# Reading the interface between a minibinder and a dioxygenase subunit

The target is the small subunit of 3-phenylpropionate/cinnamic acid dioxygenase from Mycobacteriaceae, and the binder is an 81-residue helical minibinder.

Target sequence: MTAVDTTELLRLARVESAYRREAEQLDANRLADWYNWLHDDFRYEVPIPVTYGATGEAGYSERGVLAAETKPTIALWVDRLSEELIGSAYAENPPVRTRRFVTNVRVEPCGDDVLRVASNILLSWNQRGEPPVFATAERRDVLVDGGDGLLLRERRVLLDSDVVHLGHLRVIF

Starting binder sequence: SKHSLNDYVNGLKELRSINSIELIVYAATKMRDEEKDVGLSKEEIEELIEFVEEIMEEYPDEYQEIREESIEILREIKELQ

Here is the predicted structure of the unmutated complex.
Amino acid sequence: MTAVDTTELLRLARVESAYRREAEQLDANRLADWYNWLHDDFRYEVPIPVTYGATGEAGYSERGVLAAETKPTIALWVDRLSEELIGSAYAENPPVRTRRFVTNVRVEPCGDDVLRVASNILLSWNQRGEPPVFATAERRDVLVDGGDGLLLRERRVLLDSDVVHLGHLRVIF
Amino acid sequence: SKHSLNDYVNGLKELRSINSIELIVYAATKMRDEEKDVGLSKEEIEELIEFVEEIMEEYPDEYQEIREESIEILREIKELQ
Repeated sequence: MTAVDTTELLRLARVESAYRREAEQLDANRLADWYNWLHDDFRYEVPIPVTYGATGEAGYSERGVLAAETKPTIALWVDRLSEELIGSAYAENPPVRTRRFVTNVRVEPCGDDVLRVASNILLSWNQRGEPPVFATAERRDVLVDGGDGLLLRERRVLLDSDVVHLGHLRVIF
Repeated sequence: SKHSLNDYVNGLKELRSINSIELIVYAATKMRDEEKDVGLSKEEIEELIEFVEEIMEEYPDEYQEIREESIEILREIKELQ
């Protein structure tokens, strides 16, 4: 980071505040509040990690994805997650707890009211009787200033390792 | 959901997403359990099964349990049509 002016500081603070709120909402299973943060044109993508050629360089497939969602399919995902919470309340399925650590936030303004934002996320997934599961990723987001606050319009989640179980993909990064 | 099952199927065909497969199966199961018409004919469900098999050929082995579970559920729904 070169010299930082007041506008850049405020922009970063706004974005970090939104991500703190998002993580709080998702970790507390306040999925409806989180859903309302999404722009109407929301797109969410988790590409498949691949390793290229002899150099072993990490990359991502362009032919298929682990997740590709819009705001309507996110609503269906939220509905499914909410039903799973009801099921765990009957004590037949151990409850799941998540914790999101969002850091290394980098903000690039892109014209009027649009921000391209990169962040790192460490997510823990915890279930009684099981060891914790951890996942790391870079997130590449597009945020839009709607006048009343920032809205999430795009998220691309760049996972650092292969996902072993789809249960891991039942987590919104 | 405010969207039809066909809307989700069209999204799957375009984006080829494993998560969309699971969401489609969830939606279809919920419609069946609520005794609603899923909005797809037997032929359309069979085409969806074939498409799921095509997409999942490209996925690593650890995702293939999802393919098997999804197809099994879709076959059950097809037979109820």

Every complex described here is a model, and every binding outcome is a prediction rather than a measurement.

The site on the target includes a helical stretch carrying T73, A75, L76, W77, D79, R80 and E83, a strand running from L66 to T70, and loop residues such as I48, R63, G64 and V65. At the start, the binder's first two helices lie against the helical stretch, and its I18 and N19 form backbone hydrogen bonds with target V65 and L66. Each mutant is compared with its parent, the best design so far.

## Y26W

Binder Y26, in helix 2, rests against target L76 and R80 and hydrogen-bonds to D79 and E83. The takeaway for Y26W is that predicted binding improves, and this mutant becomes the parent.

W26 lies against R80 and E83 without the tyrosine's hydrogen bonds, and binder K30 loses its salt bridge to D79. The broad indole may cover these long charged side chains well enough to outweigh the lost polar contacts.

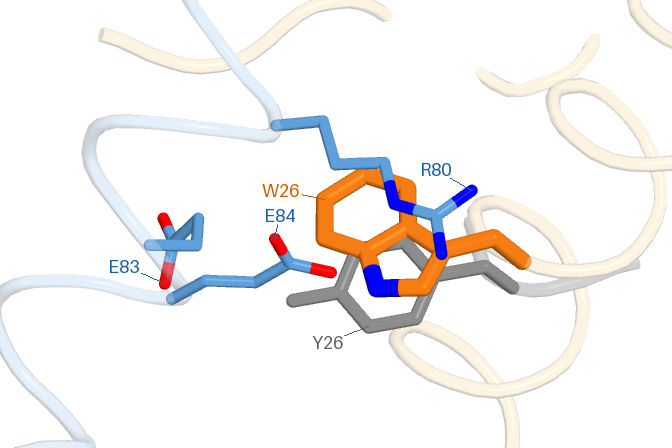
Y26W near target R80, E83 and E84, with the old binder laid onto the new pose; the old side chain is gray, the new one orange and target residues blue. These views use one predicted model apiece and draw its polar contacts as dashes; some don't hold up in repeat predictions, and the text doesn't count them.

## Y8R and Y59L

Binder Y8, in helix 1, touches target L76 and hydrogen-bonds to D79. Binder Y59, in a loop, contacts I48 and V65 and hydrogen-bonds to the V65 backbone. Against the target, the double mutant is predicted to perform far worse than the parent.

The model cannot place this binder reliably. Removing aromatic rings from two separate patches plausibly undermines docking, but the effects cannot be separated.

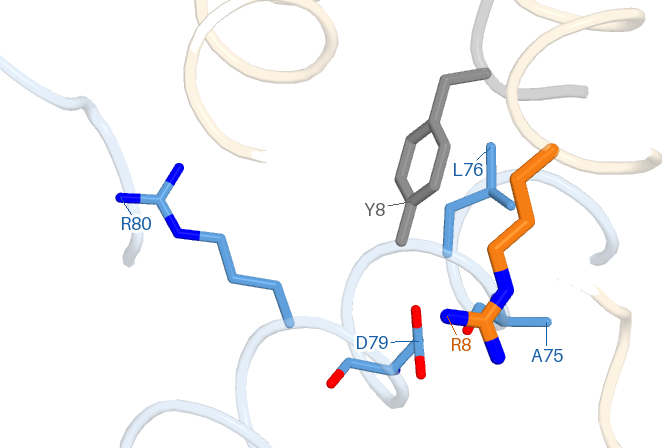
Y8R laid onto the parent's pose, with target A75, L76, D79 and R80.

## E22D and W26V

In binder helix 2, E22 only grazes target R80, G167 and L169, while W26 covers R80 and E83. Computed for this pair: weaker binding, so the parent stays.

D22 gains a salt bridge to target R170, while V26 keeps R80 but no longer reaches E83. Valine offers less surface and favors helices less than tryptophan, which may cost more than the bridge returns. The aspartate could also be a liability.

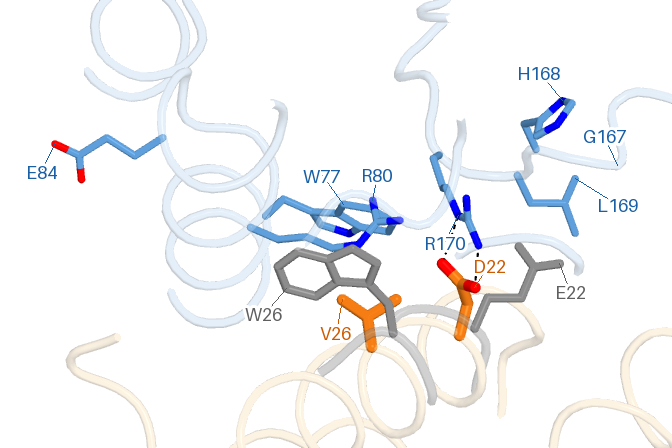
W26V and E22D, with target W77, R80, E84 and G167 to R170.

## H3F and Y59F

Binder H3, in the N-terminal loop, touches target L76 and D79. Binder Y59 sits against I48 and V65, with its hydrogen bond to the V65 backbone. With H3F and Y59F introduced, predicted affinity rises, and both are carried forward.

F3 adds target A75 to the histidine's contacts. F59 gives up the hydrogen bond and lies against I48 and G64. Both patches offer nonpolar surface that should suit a phenyl ring, though either mutation could supply the gain.

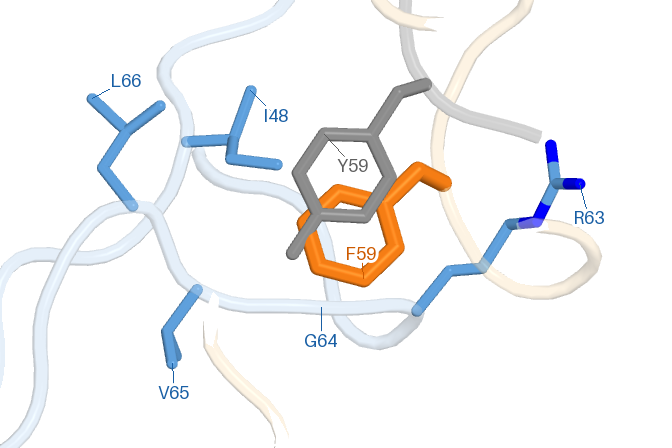
Y59F, with target I48 and R63 to L66.

## L15T and E58N

Binder L15, in helix 1, contacts target A68 and T73, while E58, in helix 3, just brushes R63 and G64. The upshot for this pair is better predicted binding, and the mutant becomes the parent.

T15 keeps both of the leucine's partners, and N58 rests against R63. Nearby, binder E14 gains a hydrogen bond to target T70 and contact with T73. A smaller residue at 15 may let helix 1 settle differently, but its contribution is not isolated.

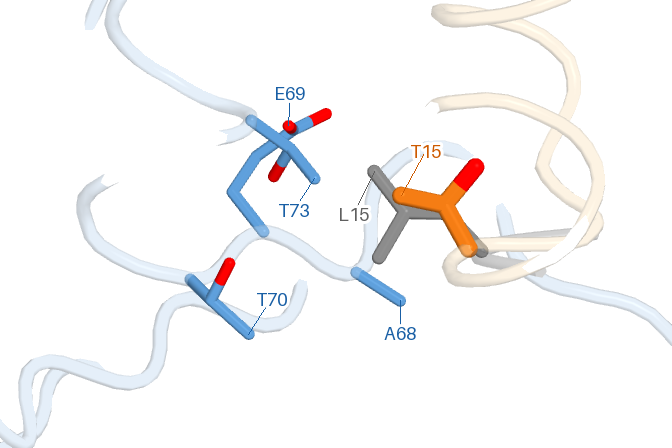
L15T, with target A68, E69, T70 and T73.

## L23I

Binder L23, in helix 2, nestles against target L76, W77 and R80. The L23I mutant is predicted to perform far worse than the parent and is discarded.

I23 retains W77 and R80 but loses L76, and binder E14 slips off target T73. Isoleucine is as large as leucine but branches closer to the backbone. This position therefore seems to read shape as well as hydrophobicity.

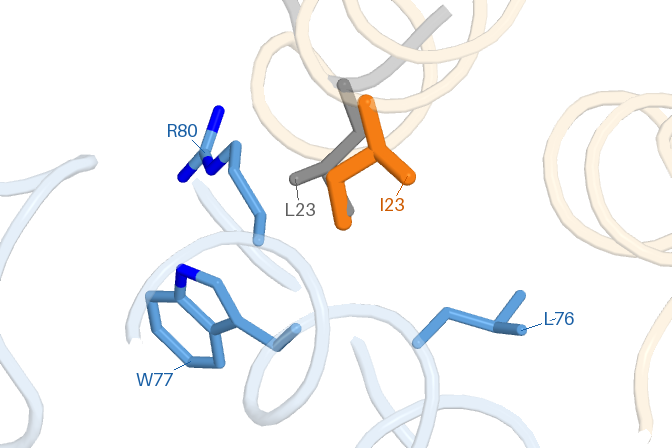
L23I, with target L76, W77 and R80.

## E14I and I18L

Binder E14 hydrogen-bonds to target T70 and touches T73. Binder I18, early in helix 2, pairs its backbone with V65 and leans on L66. Computed for E14I with I18L: tighter binding, and both mutations pass into the parent.

I14 keeps T73 without the hydrogen bond, and L18 has the same partners as before. Elsewhere, binder T15 gains target E69, E22 gains L166 and F59 regains V65. The benefit may come from a snugger overall fit, which cannot be assigned to either mutation alone.

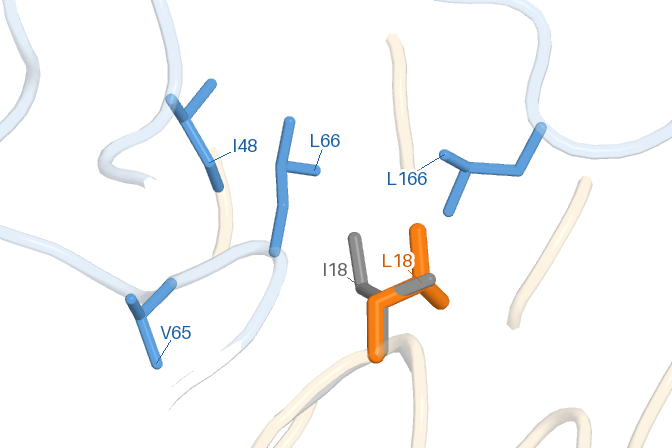
I18L, with target I48, V65, L66 and L166.

## F3G

Binder F3 spreads over target A75, L76 and D79. With F3G introduced, predicted affinity falls sharply, and the parent is retained.

G3 makes no lasting contact, and binder S1 loses its hold on target D79 and E83. The ring probably anchors the whole N-terminus, whereas glycine removes that surface and makes the loop more flexible.

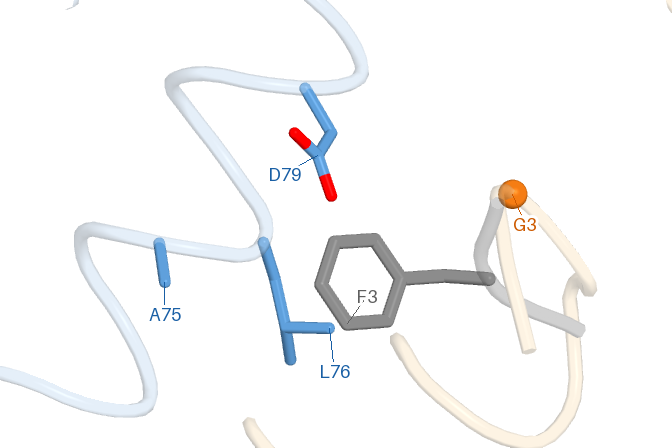
F3G, with target A75, L76 and D79.

## T15N

Binder T15 sits against target A68, E69 and T73. The takeaway for T15N is that predicted binding deteriorates, so threonine stays.

N15 still touches A68 and T73 and adds hydrogen bonds to E69, T73 and the A68 backbone. The contacts alone do not explain the decline. One possibility is that the new bonds fail to repay the cost of stripping water from the amide.

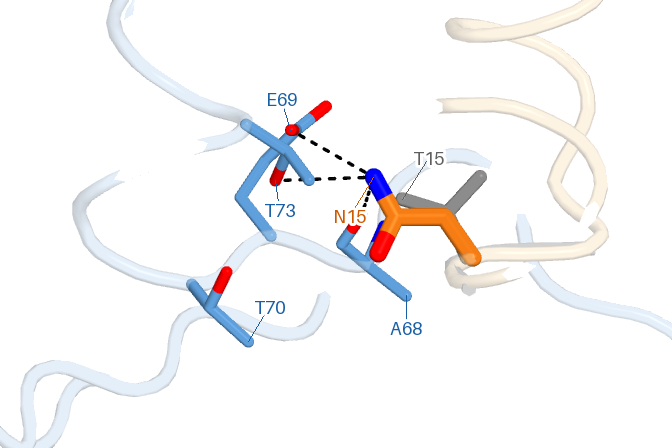
T15N, with target A68, E69, T70 and T73.

## T15F and N58E

Binder T15 contacts target A68, E69 and T73, while N58 now only skims R63. Against the target, this double mutant is predicted to fare far worse than the parent.

F15 touches A68 and T70 but loses E69 and T73, and neighboring binder I14 also leaves T73. E58 contacts R63 without a salt bridge. Since earlier parents carried E58, an oversized ring at 15 is the likelier cause, though this is not tested alone.

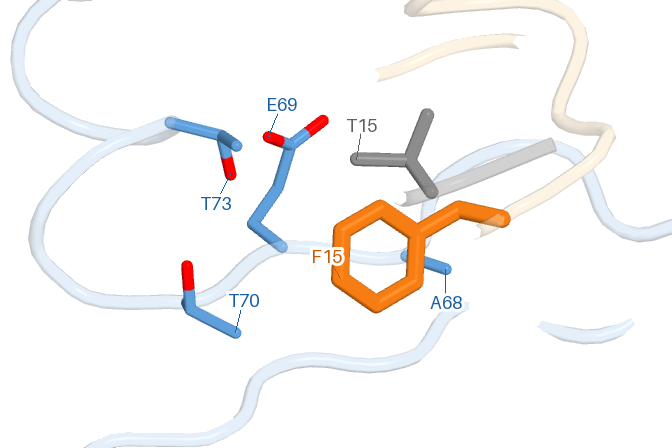
T15F, with target A68, E69, T70 and T73.

## L18I and E62V

Binder L18 pairs its backbone with target V65 and touches L66, while E62, in helix 4, has no stable partner on the target. Computed for this pair: much weaker binding, leaving the parent in place.

I18 keeps the same contacts, and V62 grazes I48 and V164. The binder shifts, however, and its I14 and T15 both lose target T73. Earlier parents tolerated I18, so V62 or the combination may be responsible, but the local contacts do not show why.

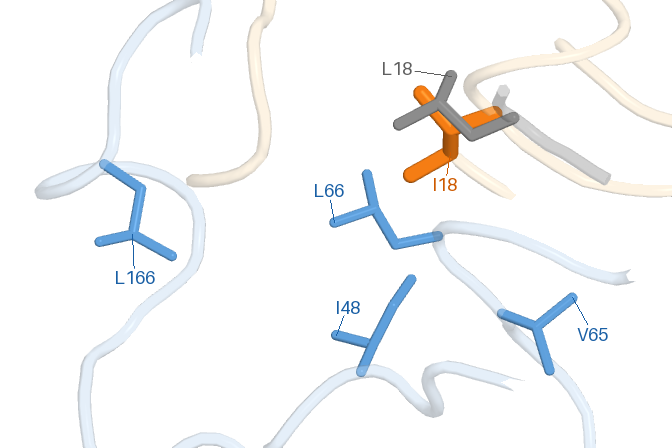
L18I, with target I48, V65, L66 and L166.

## Y8R and S20P

Binder Y8 touches target L76 and hydrogen-bonds to D79, while S20, in helix 2, lightly brushes E69. With Y8R and S20P introduced, predicted affinity drops steeply, and neither is kept.

No trustworthy docking emerges. Arginine may replace the ring poorly against L76, and proline could disturb the backbone beside the residues that pair with the target. Both mutants containing Y8R fare badly, but each carries a second mutation.

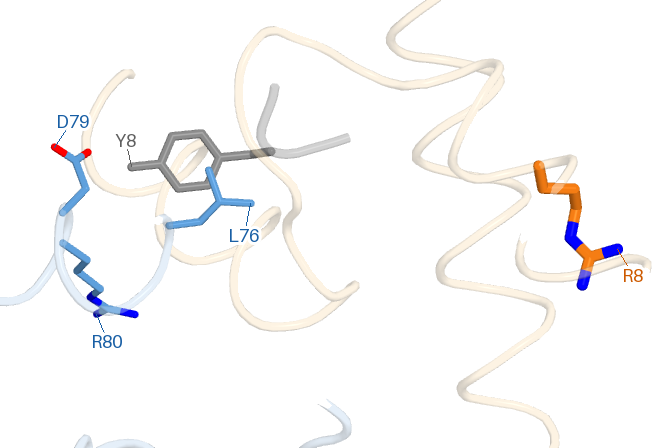
Y8R laid onto the parent's pose, with target L76, D79 and R80.

## S17V

Binder S17, in the loop before helix 2, lies against target V65 and A67. The upshot for S17V is far poorer predicted binding, so serine stays.

The model finds no dependable placement, leaving no new contacts to inspect. Serine often caps the start of a helix. Valine cannot do this, and its bulk may also crowd the backbone pairing next door.

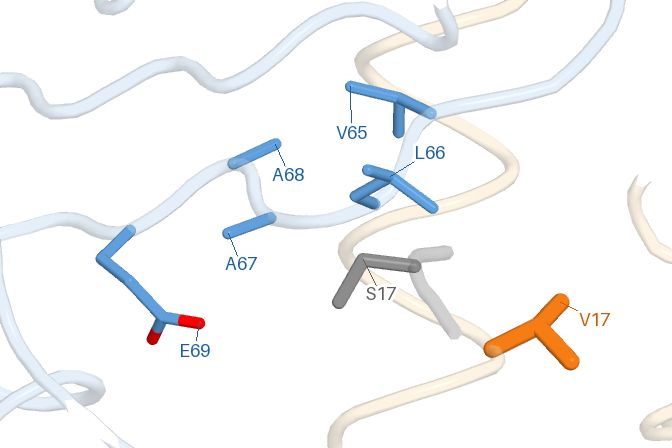
S17V laid onto the parent's pose, with target V65 to E69.

## F59K and E62D

Binder F59 covers target I48, G64 and V65, while E62 makes no persistent contact. The double mutant is predicted to perform far worse than the parent and is set aside.

Its position on the target is uncertain. Lysine brings a charge to a largely nonpolar patch near target R63, so it is a stronger suspect than the conservative E62D. Both mutants lacking a ring at 59 dock unreliably, although neither isolates that position.

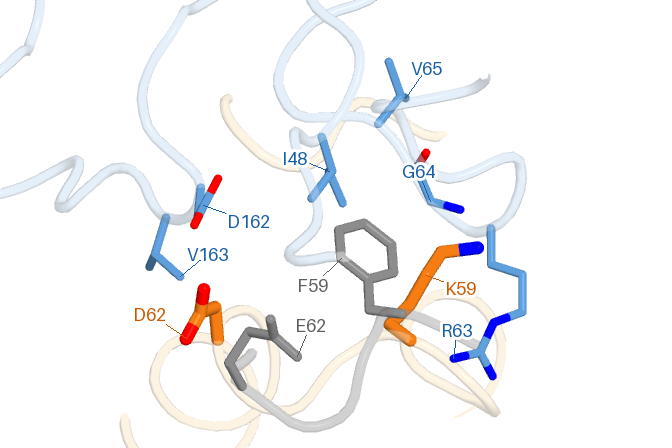
F59K and E62D laid onto the parent's pose, with target I48, R63, G64, V65, D162 and V163.

## I14W and E22D

Binder I14 touches target T73, and binder E22 rests against L166. Computed for I14W with E22D: much weaker binding, so the parent stands.

D22 forms salt bridges with target R80 and R170, but W14 finds no steady contact. Binder T15 loses A68 and E69, and F3 loses A75. The bulky indole may unseat helix 1, though D22 could share the blame, having appeared in another weakened mutant.

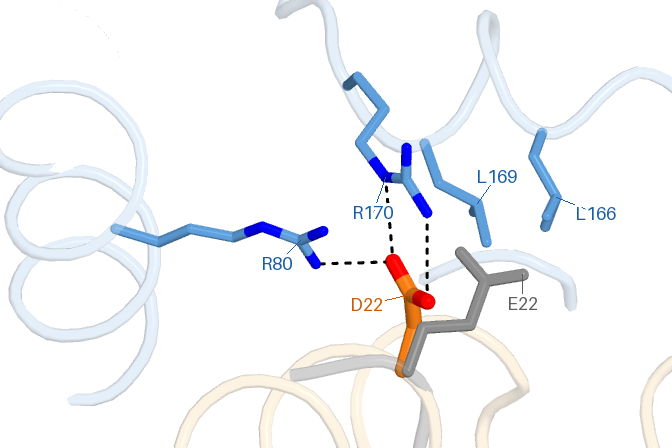
E22D, with target R80, L166, L169 and R170.

## The resulting design

The best design is the E14I and I18L mutant, which also inherits H3F, L15T, Y26W, E58N and Y59F. It is predicted to bind far better than the starting binder, and its interface is modeled with confidence.

Final binder sequence: SKFSLNDYVNGLKITRSLNSIELIVWAATKMRDEEKDVGLSKEEIEELIEFVEEIMENFPDEYQEIREESIEILREIKELQ

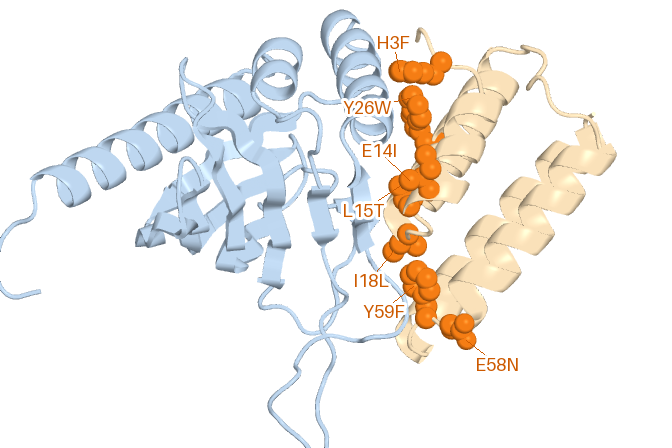
The final complex, with the target pale blue, the binder pale orange and side chains that differ from the start as orange spheres.

## What this target wants from a binder

Along the target's helical stretch, the predictions favor well-fitted nonpolar surface: binder F3 over A75 and L76, leucine at 23 against L76 and W77, and tryptophan at 26 across R80 and E83. Binder Y8 also appears worth keeping beside L76 and D79, though that evidence comes from double mutants.

Along the target's strand, the favored design has serine at 17, backbone pairing through L18 and N19, and modestly sized I14 and T15 against T73. At the target's I48, G64 and V65 patch, the predictions point to an aromatic ring at binder position 59.

They disfavor glycine at 3, asparagine at 15, valine at 17 and isoleucine at 23, and less certainly, large rings at 14 or 15. Extra hydrogen bonds and salt bridges do not by themselves improve predicted binding here, especially when they come with a loss of close nonpolar contact.